The target is L-ectoine synthase: MIVRTLEQARQSDRRVKADNWESVRMLLKDDNMGFSFHITTLYANKETPIHYQNHLESVYCISGEGEVETVADGEVHAIKPGTLYVLDKHDKHLLRAFSEMTVACVFNPPLNGKETHDENGVYPLEAETIME

The starting binder is a nanobody, with both chains numbered sequentially: EVQLVESGGGVVQPGGSLRLSCAASGSTEIMNRWYWYRQAAGIERELIATISKKGTTYYVDSVKGRFTISRDNSENTMYLQMNSLRAEDTGLYYCAATVYEKGKYDQYWGQGTLVTVSS

Predicted starting complex, target first:
Amino acid sequence: MIVRTLEQARQSDRRVKADNWESVRMLLKDDNMGFSFHITTLYANKETPIHYQNHLESVYCISGEGEVETVADGEVHAIKPGTLYVLDKHDKHLLRAFSEMTVACVFNPPLNGKETHDENGVYPLEAETIME
Amino acid sequence: EVQLVESGGGVVQPGGSLRLSCAASGSTEIMNRWYWYRQAAGIERELIATISKKGTTYYVDSVKGRFTISRDNSENTMYLQMNSLRAEDTGLYYCAATVYEKGKYDQYWGQGTLVTVSS
């Protein structure tokens, strides 16, 4: 049995902070569940281009509001508490937080917690740099 | 080089209206998304409205129902119709825009236009 609280994980190296967001890694690859589970806070008024080439992602909005836009077709979907969106085709997308937005993220296969943007083809730092 | 130029700012009495414009020059691409931000003295710049390439809009609660964002893709221009203006709407209004092209994500900012709501 694994039991962690958000506060315990936030006070550890499972907390990762970036310019536009912070993420608390509740489950990672080494927890052997076949997926990872993160609580991510997106800062208000931020937009982040994201592309998880090696992972599928499910995102559930706990609080706040924003939008997700798929780059391939330009479709925009509103995010509010209770919204689930799923990147089921490794979709390149833009995530916008209009208010501070807290989401639960599930990745399969799991993240190891040490990914850099170049190792798994994700663009969070490059996208943040472009936006900055 | 892409440049964004705001116009339409000025002084108006409470309850009045203004229309802001933002035009992009130096780009061969239609902007993916346009934004209006405002900054009151001593306050961080805040998003107030945004419009996607396909026309999907979002407004913060403080301007919803009073402000209308729109865009004209053929002129690569965005507008903000501001009605029922209040003293708290006073500030610098900035346009911003993003473009996506073959994996390249670029963001551009205008210089700001001053709106003063004063009796």

Every structure and binding effect described here is computed, not measured.

Problem: Binder Ser52 in CDR2 grazes target Val76, and Gly103 in CDR3 grazes target Lys92. Predict the consequence of S52I and G103Y for target engagement.

Solution: Weaker engagement is predicted. No reliable pose emerges, perhaps because the added bulk crowds the interface. The starting design remains the parent, meaning the best design so far.

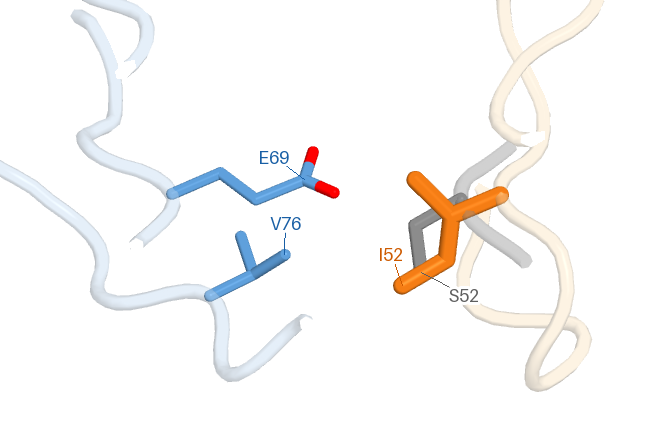
S52I beside target Glu69 and Val76, with the old side chain gray, the new one orange and target residues blue. Here and below, any dashes link polar atoms that lie close in one sampled model; some don't hold up in repeat predictions, and the text doesn't count them.

Problem: Binder Tyr35 in CDR1 hydrogen-bonds to target Glu47. In CDR2, Lys54 bonds to the target's Asp73 backbone, lies against Gly74 and salt-bridges Glu75. What would you expect Y35H and K54R to do to binding strength, if anything?

Solution: They are expected to weaken it, and the pose is uncertain. Histidine may fall short of target Glu47, or arginine may fit poorly despite keeping the charge.

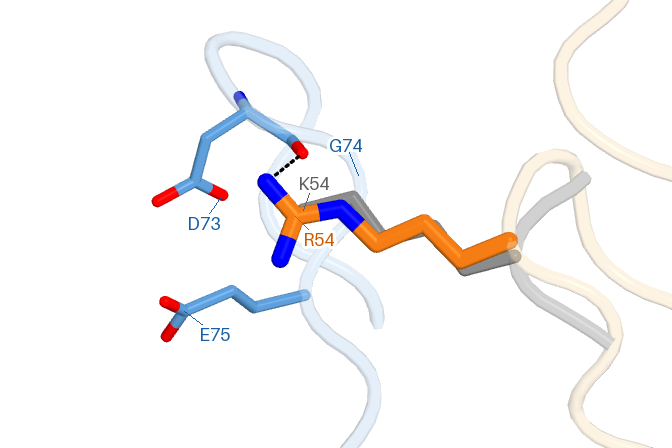
K54R beside target Asp73, Gly74 and Glu75.

Problem: In the binder's CDR3, Thr98 and Gln107 lightly touch target Glu47 and Ile130, respectively. If we introduce T98Y and Q107M, should the binder improve?

Solution: No, a decline is expected. No dependable complex is modelled; tyrosine may be too large for threonine's place.

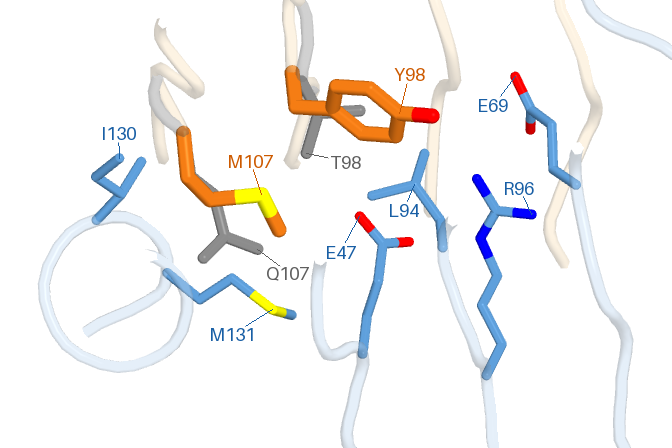
T98Y and Q107M laid onto the parent's pose, near target Glu47, Leu94 and Ile130.

Problem: Binder Gly103 grazes target Lys92, while its CDR3 neighbour Lys104 has no lasting contact. Predict the consequence of G103D and K104R for engagement.

Solution: Stronger engagement is predicted, and this design becomes the parent. Both new residues only brush target Lys92, which gains a hydrogen bond to the binder's Glu101 backbone. Binder Tyr100 replaces Asn32 in bonding to target Glu69. Aspartate may suit the nearby positive charge, though either mutation could be responsible.

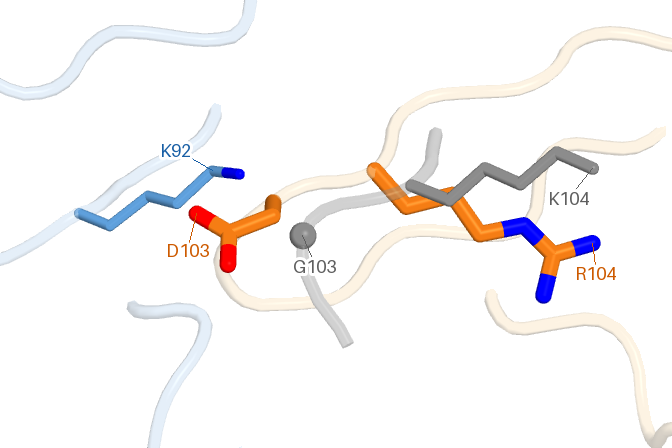
G103D and K104R beside target Lys92.

Problem: Binder Lys54 holds target Asp73 through Glu75, and Thr57, also in CDR2, skims target Glu67. What would you expect K54P and T57E to do to binding?

Solution: They are predicted to weaken it greatly, leaving no clear pose. Proline cannot make lysine's salt bridge, and the new glutamate may repel target Glu67.

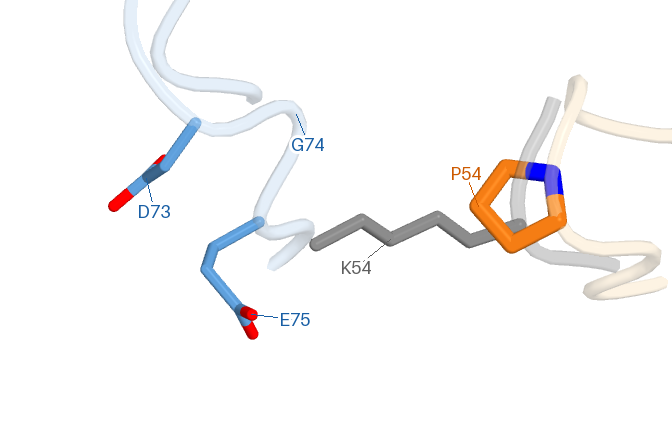
K54P beside target Asp73, Gly74 and Glu75.

Problem: In the binder's CDR2, Thr50 rests on target Phe98 and Thr56 on target Val76. Should we expect T50L and T56M to improve the binder?

Solution: No, a steep decline is expected, with the pose unresolved. Hydrophobic side chains suit these partners in principle, but these may be too long.

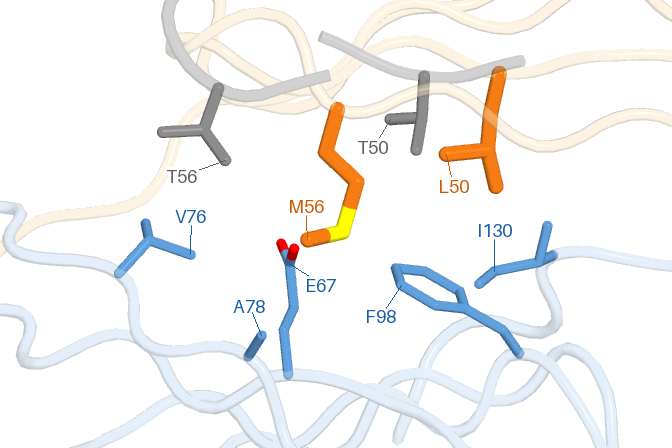
T50L and T56M near target Val76 and Phe98.

Problem: Binder Tyr35 bonds to target Glu47, and the backbone of CDR3's Glu101 to target Lys92. Predict the consequence of Y35R and E101D for engagement.

Solution: Far weaker engagement is predicted, without a trustworthy pose. Aspartate retains the backbone atoms, so losing the tyrosine seems the likelier cause.

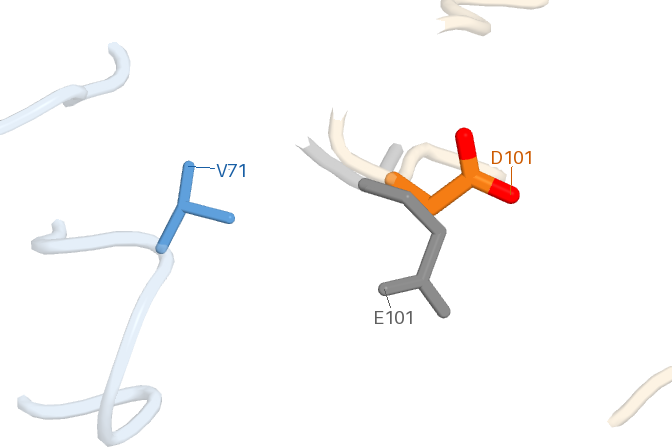
E101D beside target Val71.

Problem: Binder Arg33 in CDR1 salt-bridges target Glu67 and Glu69 but presses against the target's like-charged Arg96. Binder Thr56 contacts target Val76. What would you expect R33S and T56V to do to binding?

Solution: They are expected to strengthen it, giving a new parent. The pose shifts: Ser33 hydrogen-bonds to target Glu47 and Arg96, and Val56 keeps the Val76 contact. Binder Thr98 gains a bond to Glu47, while binder Leu47 and Thr50 loosen from target Phe98. Relieving repulsion may outweigh the lost salt bridges, and valine may better match its nonpolar partner.

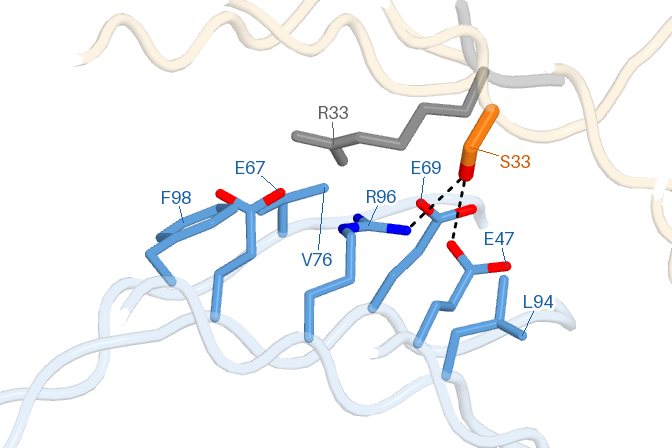
R33S among target Glu47, Glu67, Glu69 and Arg96.

Problem: Binder Thr50 now skims target Glu67 and Phe98, while binder Thr98 bonds to target Glu47. If we introduce T50D and T98L, should the binder improve?

Solution: No, a large decline is expected, and no convincing pose appears. Aspartate may repel Glu67, and leucine lacks a hydroxyl for Glu47.

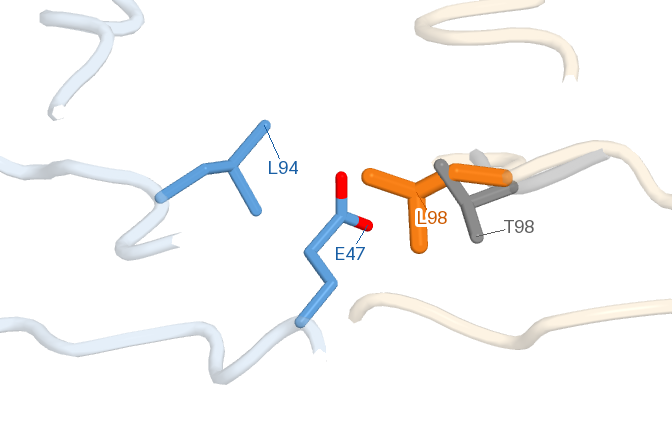
T98L laid onto the parent's pose, near target Glu47 and Leu94.

Problem: Binder Ser33 bonds to target Glu47 and Arg96. In CDR3, Tyr105 also bonds to Glu47 and covers target Pro49 and Leu94. Predict the consequence of S33G and Y105H for engagement.

Solution: Weaker engagement is predicted. Gly33 hardly reaches Arg96, and His105 keeps Glu47 and Pro49 but loses Leu94. Thinner packing may explain the decline.

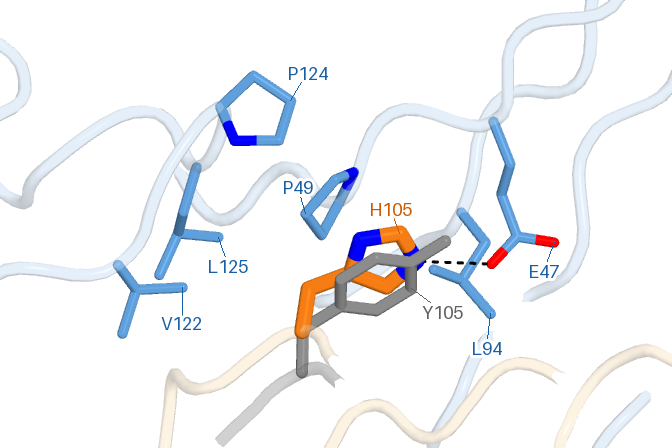
Y105H beside target Glu47, Pro49 and Leu94.

Problem: Binder Lys54 pairs with target Glu75, and binder Tyr105 meets target Glu47, Pro49 and Leu94. What would you expect K54Y and Y105I to do to binding?

Solution: They are predicted to weaken it sharply, with no settled pose. Tyrosine cannot keep the salt bridge, and isoleucine's branch near the backbone may fit badly.

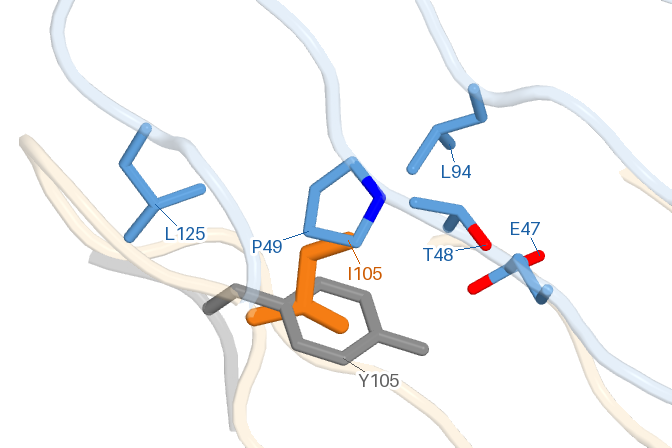
Y105I laid onto the parent's pose, near target Glu47, Pro49 and Leu94.

Problem: Binder Tyr58 in CDR2 lies against target Phe98, and Lys102 in CDR3 brushes target Lys92. Should we expect Y58R and K102G to improve the binder?

Solution: No, a decline is expected. Arg58 salt-bridges target Glu65 and Glu67, and the Gly102 backbone bonds to Lys92. However, the pose shifts and binder Ser33 and Thr98 lose their bonds to target Glu47, which may matter more.

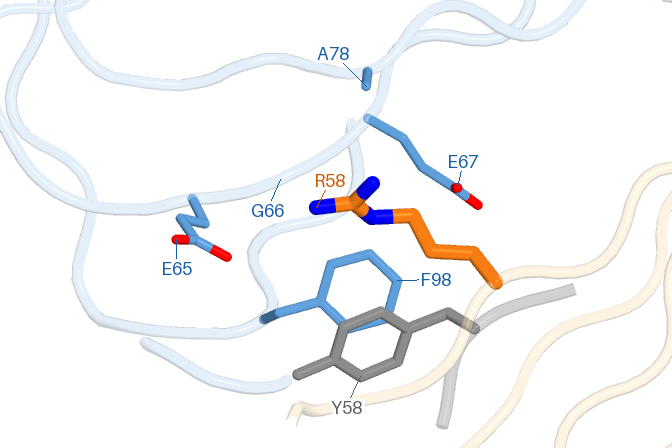
Y58R beside target Glu65, Glu67 and Phe98.

Problem: Binder Arg104 makes no persistent contact, while Tyr105 bonds to target Glu47 and covers Pro49 and Leu94. Predict the consequence of R104Y and Y105F for engagement.

Solution: Much weaker engagement is predicted. Tyr104 finds no partner, and Phe105 keeps the packing but loses the Glu47 bond, as does binder Thr98. A large ring may suit this spot only when it also bonds, though R104Y could contribute.

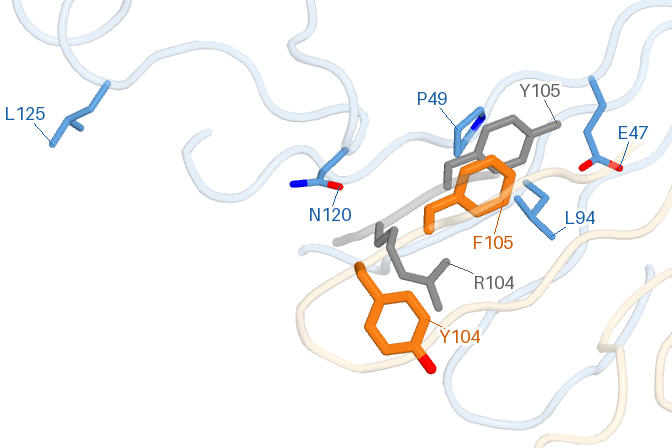
Y105F and R104Y near target Glu47, Pro49 and Leu94.

Problem: Binder Tyr58 rests on target Phe98, and binder Thr98 bonds to target Glu47. What would you expect Y58M and T98N to do to binding?

Solution: They are expected to weaken it greatly, and the binder cannot be placed reliably. Methionine gives up the aromatic contact, and asparagine may not reproduce threonine's bonding geometry.

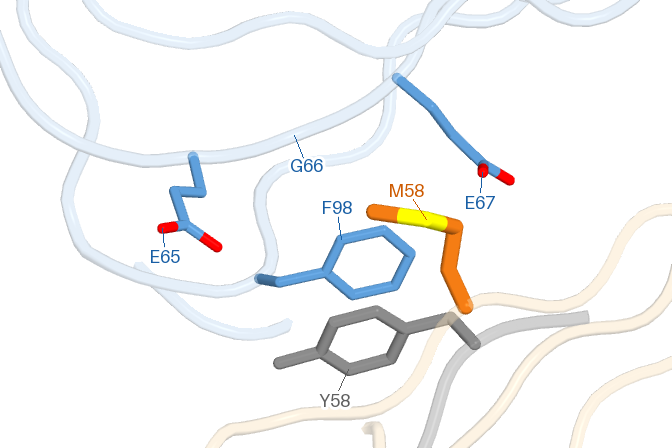
Y58M beside target Glu65, Glu67 and Phe98.

Problem: Binder Ser33 bonds to target Glu47 and Arg96, and binder Tyr105 meets target Glu47, Pro49 and Leu94. If we introduce S33A and Y105L, should the binder improve?

Solution: Yes, improvement is expected, and this design becomes the parent. Ala33 nestles against Arg96, and Leu105 against Glu47 and Pro49. Binder Leu47 and Thr50 regain target Phe98, and framework Tyr37 reaches target Asn45. A snugger overall fit may repay the lost hydrogen bonds, but neither mutation is tested alone.

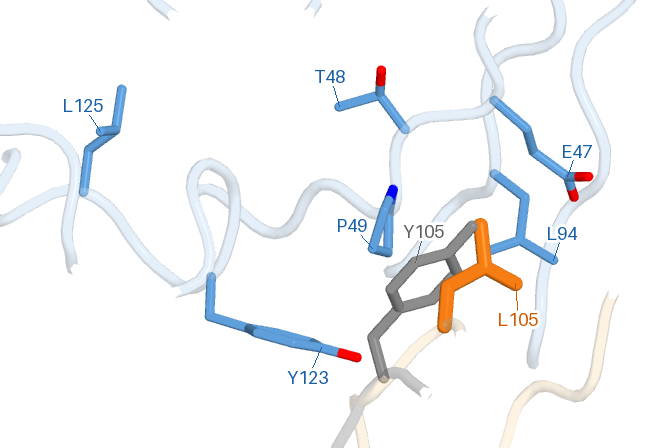
Y105L beside target Glu47, Pro49 and Leu94.

Problem: Binder Asn32 in CDR1 grazes target Glu47, Glu69, Leu94 and Arg96, while binder Tyr58 contacts target Phe98. Predict the consequence of N32K and Y58K for engagement.

Solution: Far weaker engagement is predicted, with no credible pose. Lys32 may repel Arg96, and Lys58 sacrifices ring packing.

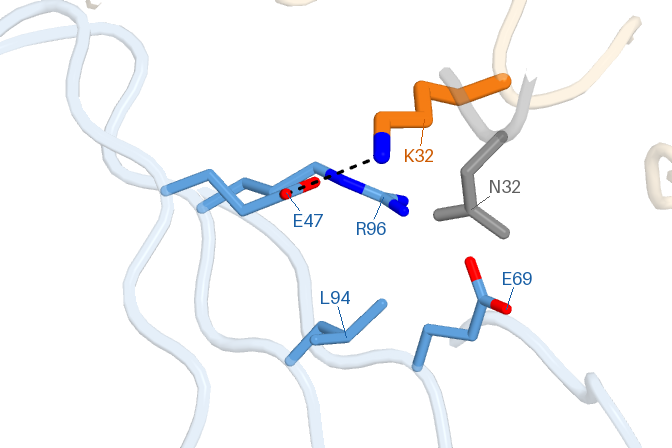
N32K among target Glu47, Glu69, Leu94 and Arg96.

Problem: Binder Ala33 touches target Arg96, and binder Asp103 now salt-bridges target Lys92. What would you expect A33D and D103F to do to binding?

Solution: They are predicted to weaken it severely, leaving the pose in doubt. Phenylalanine cannot form the salt bridge, and Asp33 may be repelled by the target glutamates around Arg96.

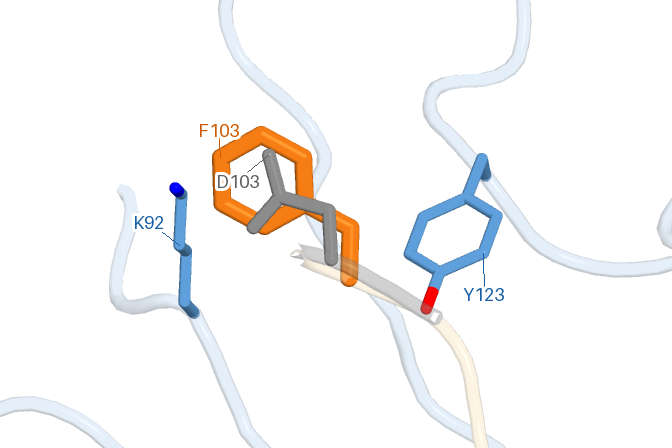
D103F laid onto the parent's pose, near target Lys92 and Tyr123.

The best design overall carries R33A, T56V, G103D, K104R and Y105L. It is predicted to be far better than the start, with moderate confidence in its interface.

Its sequence is: EVQLVESGGGVVQPGGSLRLSCAASGSTEIMNAWYWYRQAAGIERELIATISKKGVTYYVDSVKGRFTISRDNSENTMYLQMNSLRAEDTGLYYCAATVYEKDRLDQYWGQGTLVTVSS

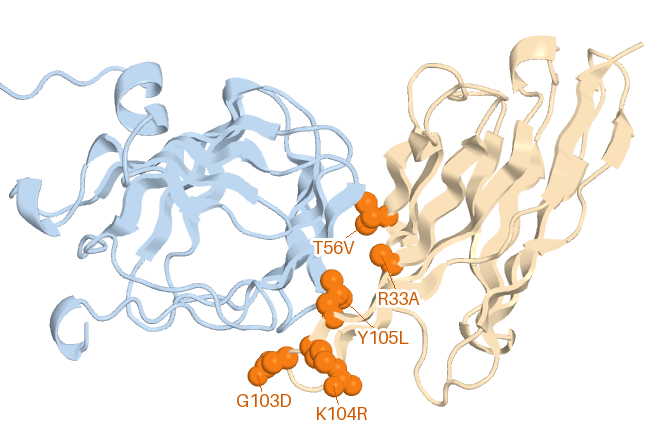
The final complex, with the target pale blue, the binder pale orange and side chains that differ from the start as orange spheres.

Because mutations come in pairs, preferences at single positions are inferences. The predictions favor a small, neutral side chain at binder position 33 against target Arg96, valine at 56 against target Val76, aspartate at 103 near target Lys92, and leucine at 105 against target Glu47 and Pro49. They favor keeping binder Tyr35 and Thr98 bonded to target Glu47, and binder Lys54 paired with target Glu75. Binder Leu47, Thr50 and Tyr58 supply packing around target Phe98, while binder Tyr100 covers target Pro49, Val71 and Leu94. The predictions disfavor charge at binder position 33, extra bulk at 50 or 98, aromatic rings at 103, and new salt bridges gained at the expense of contacts with target Glu47.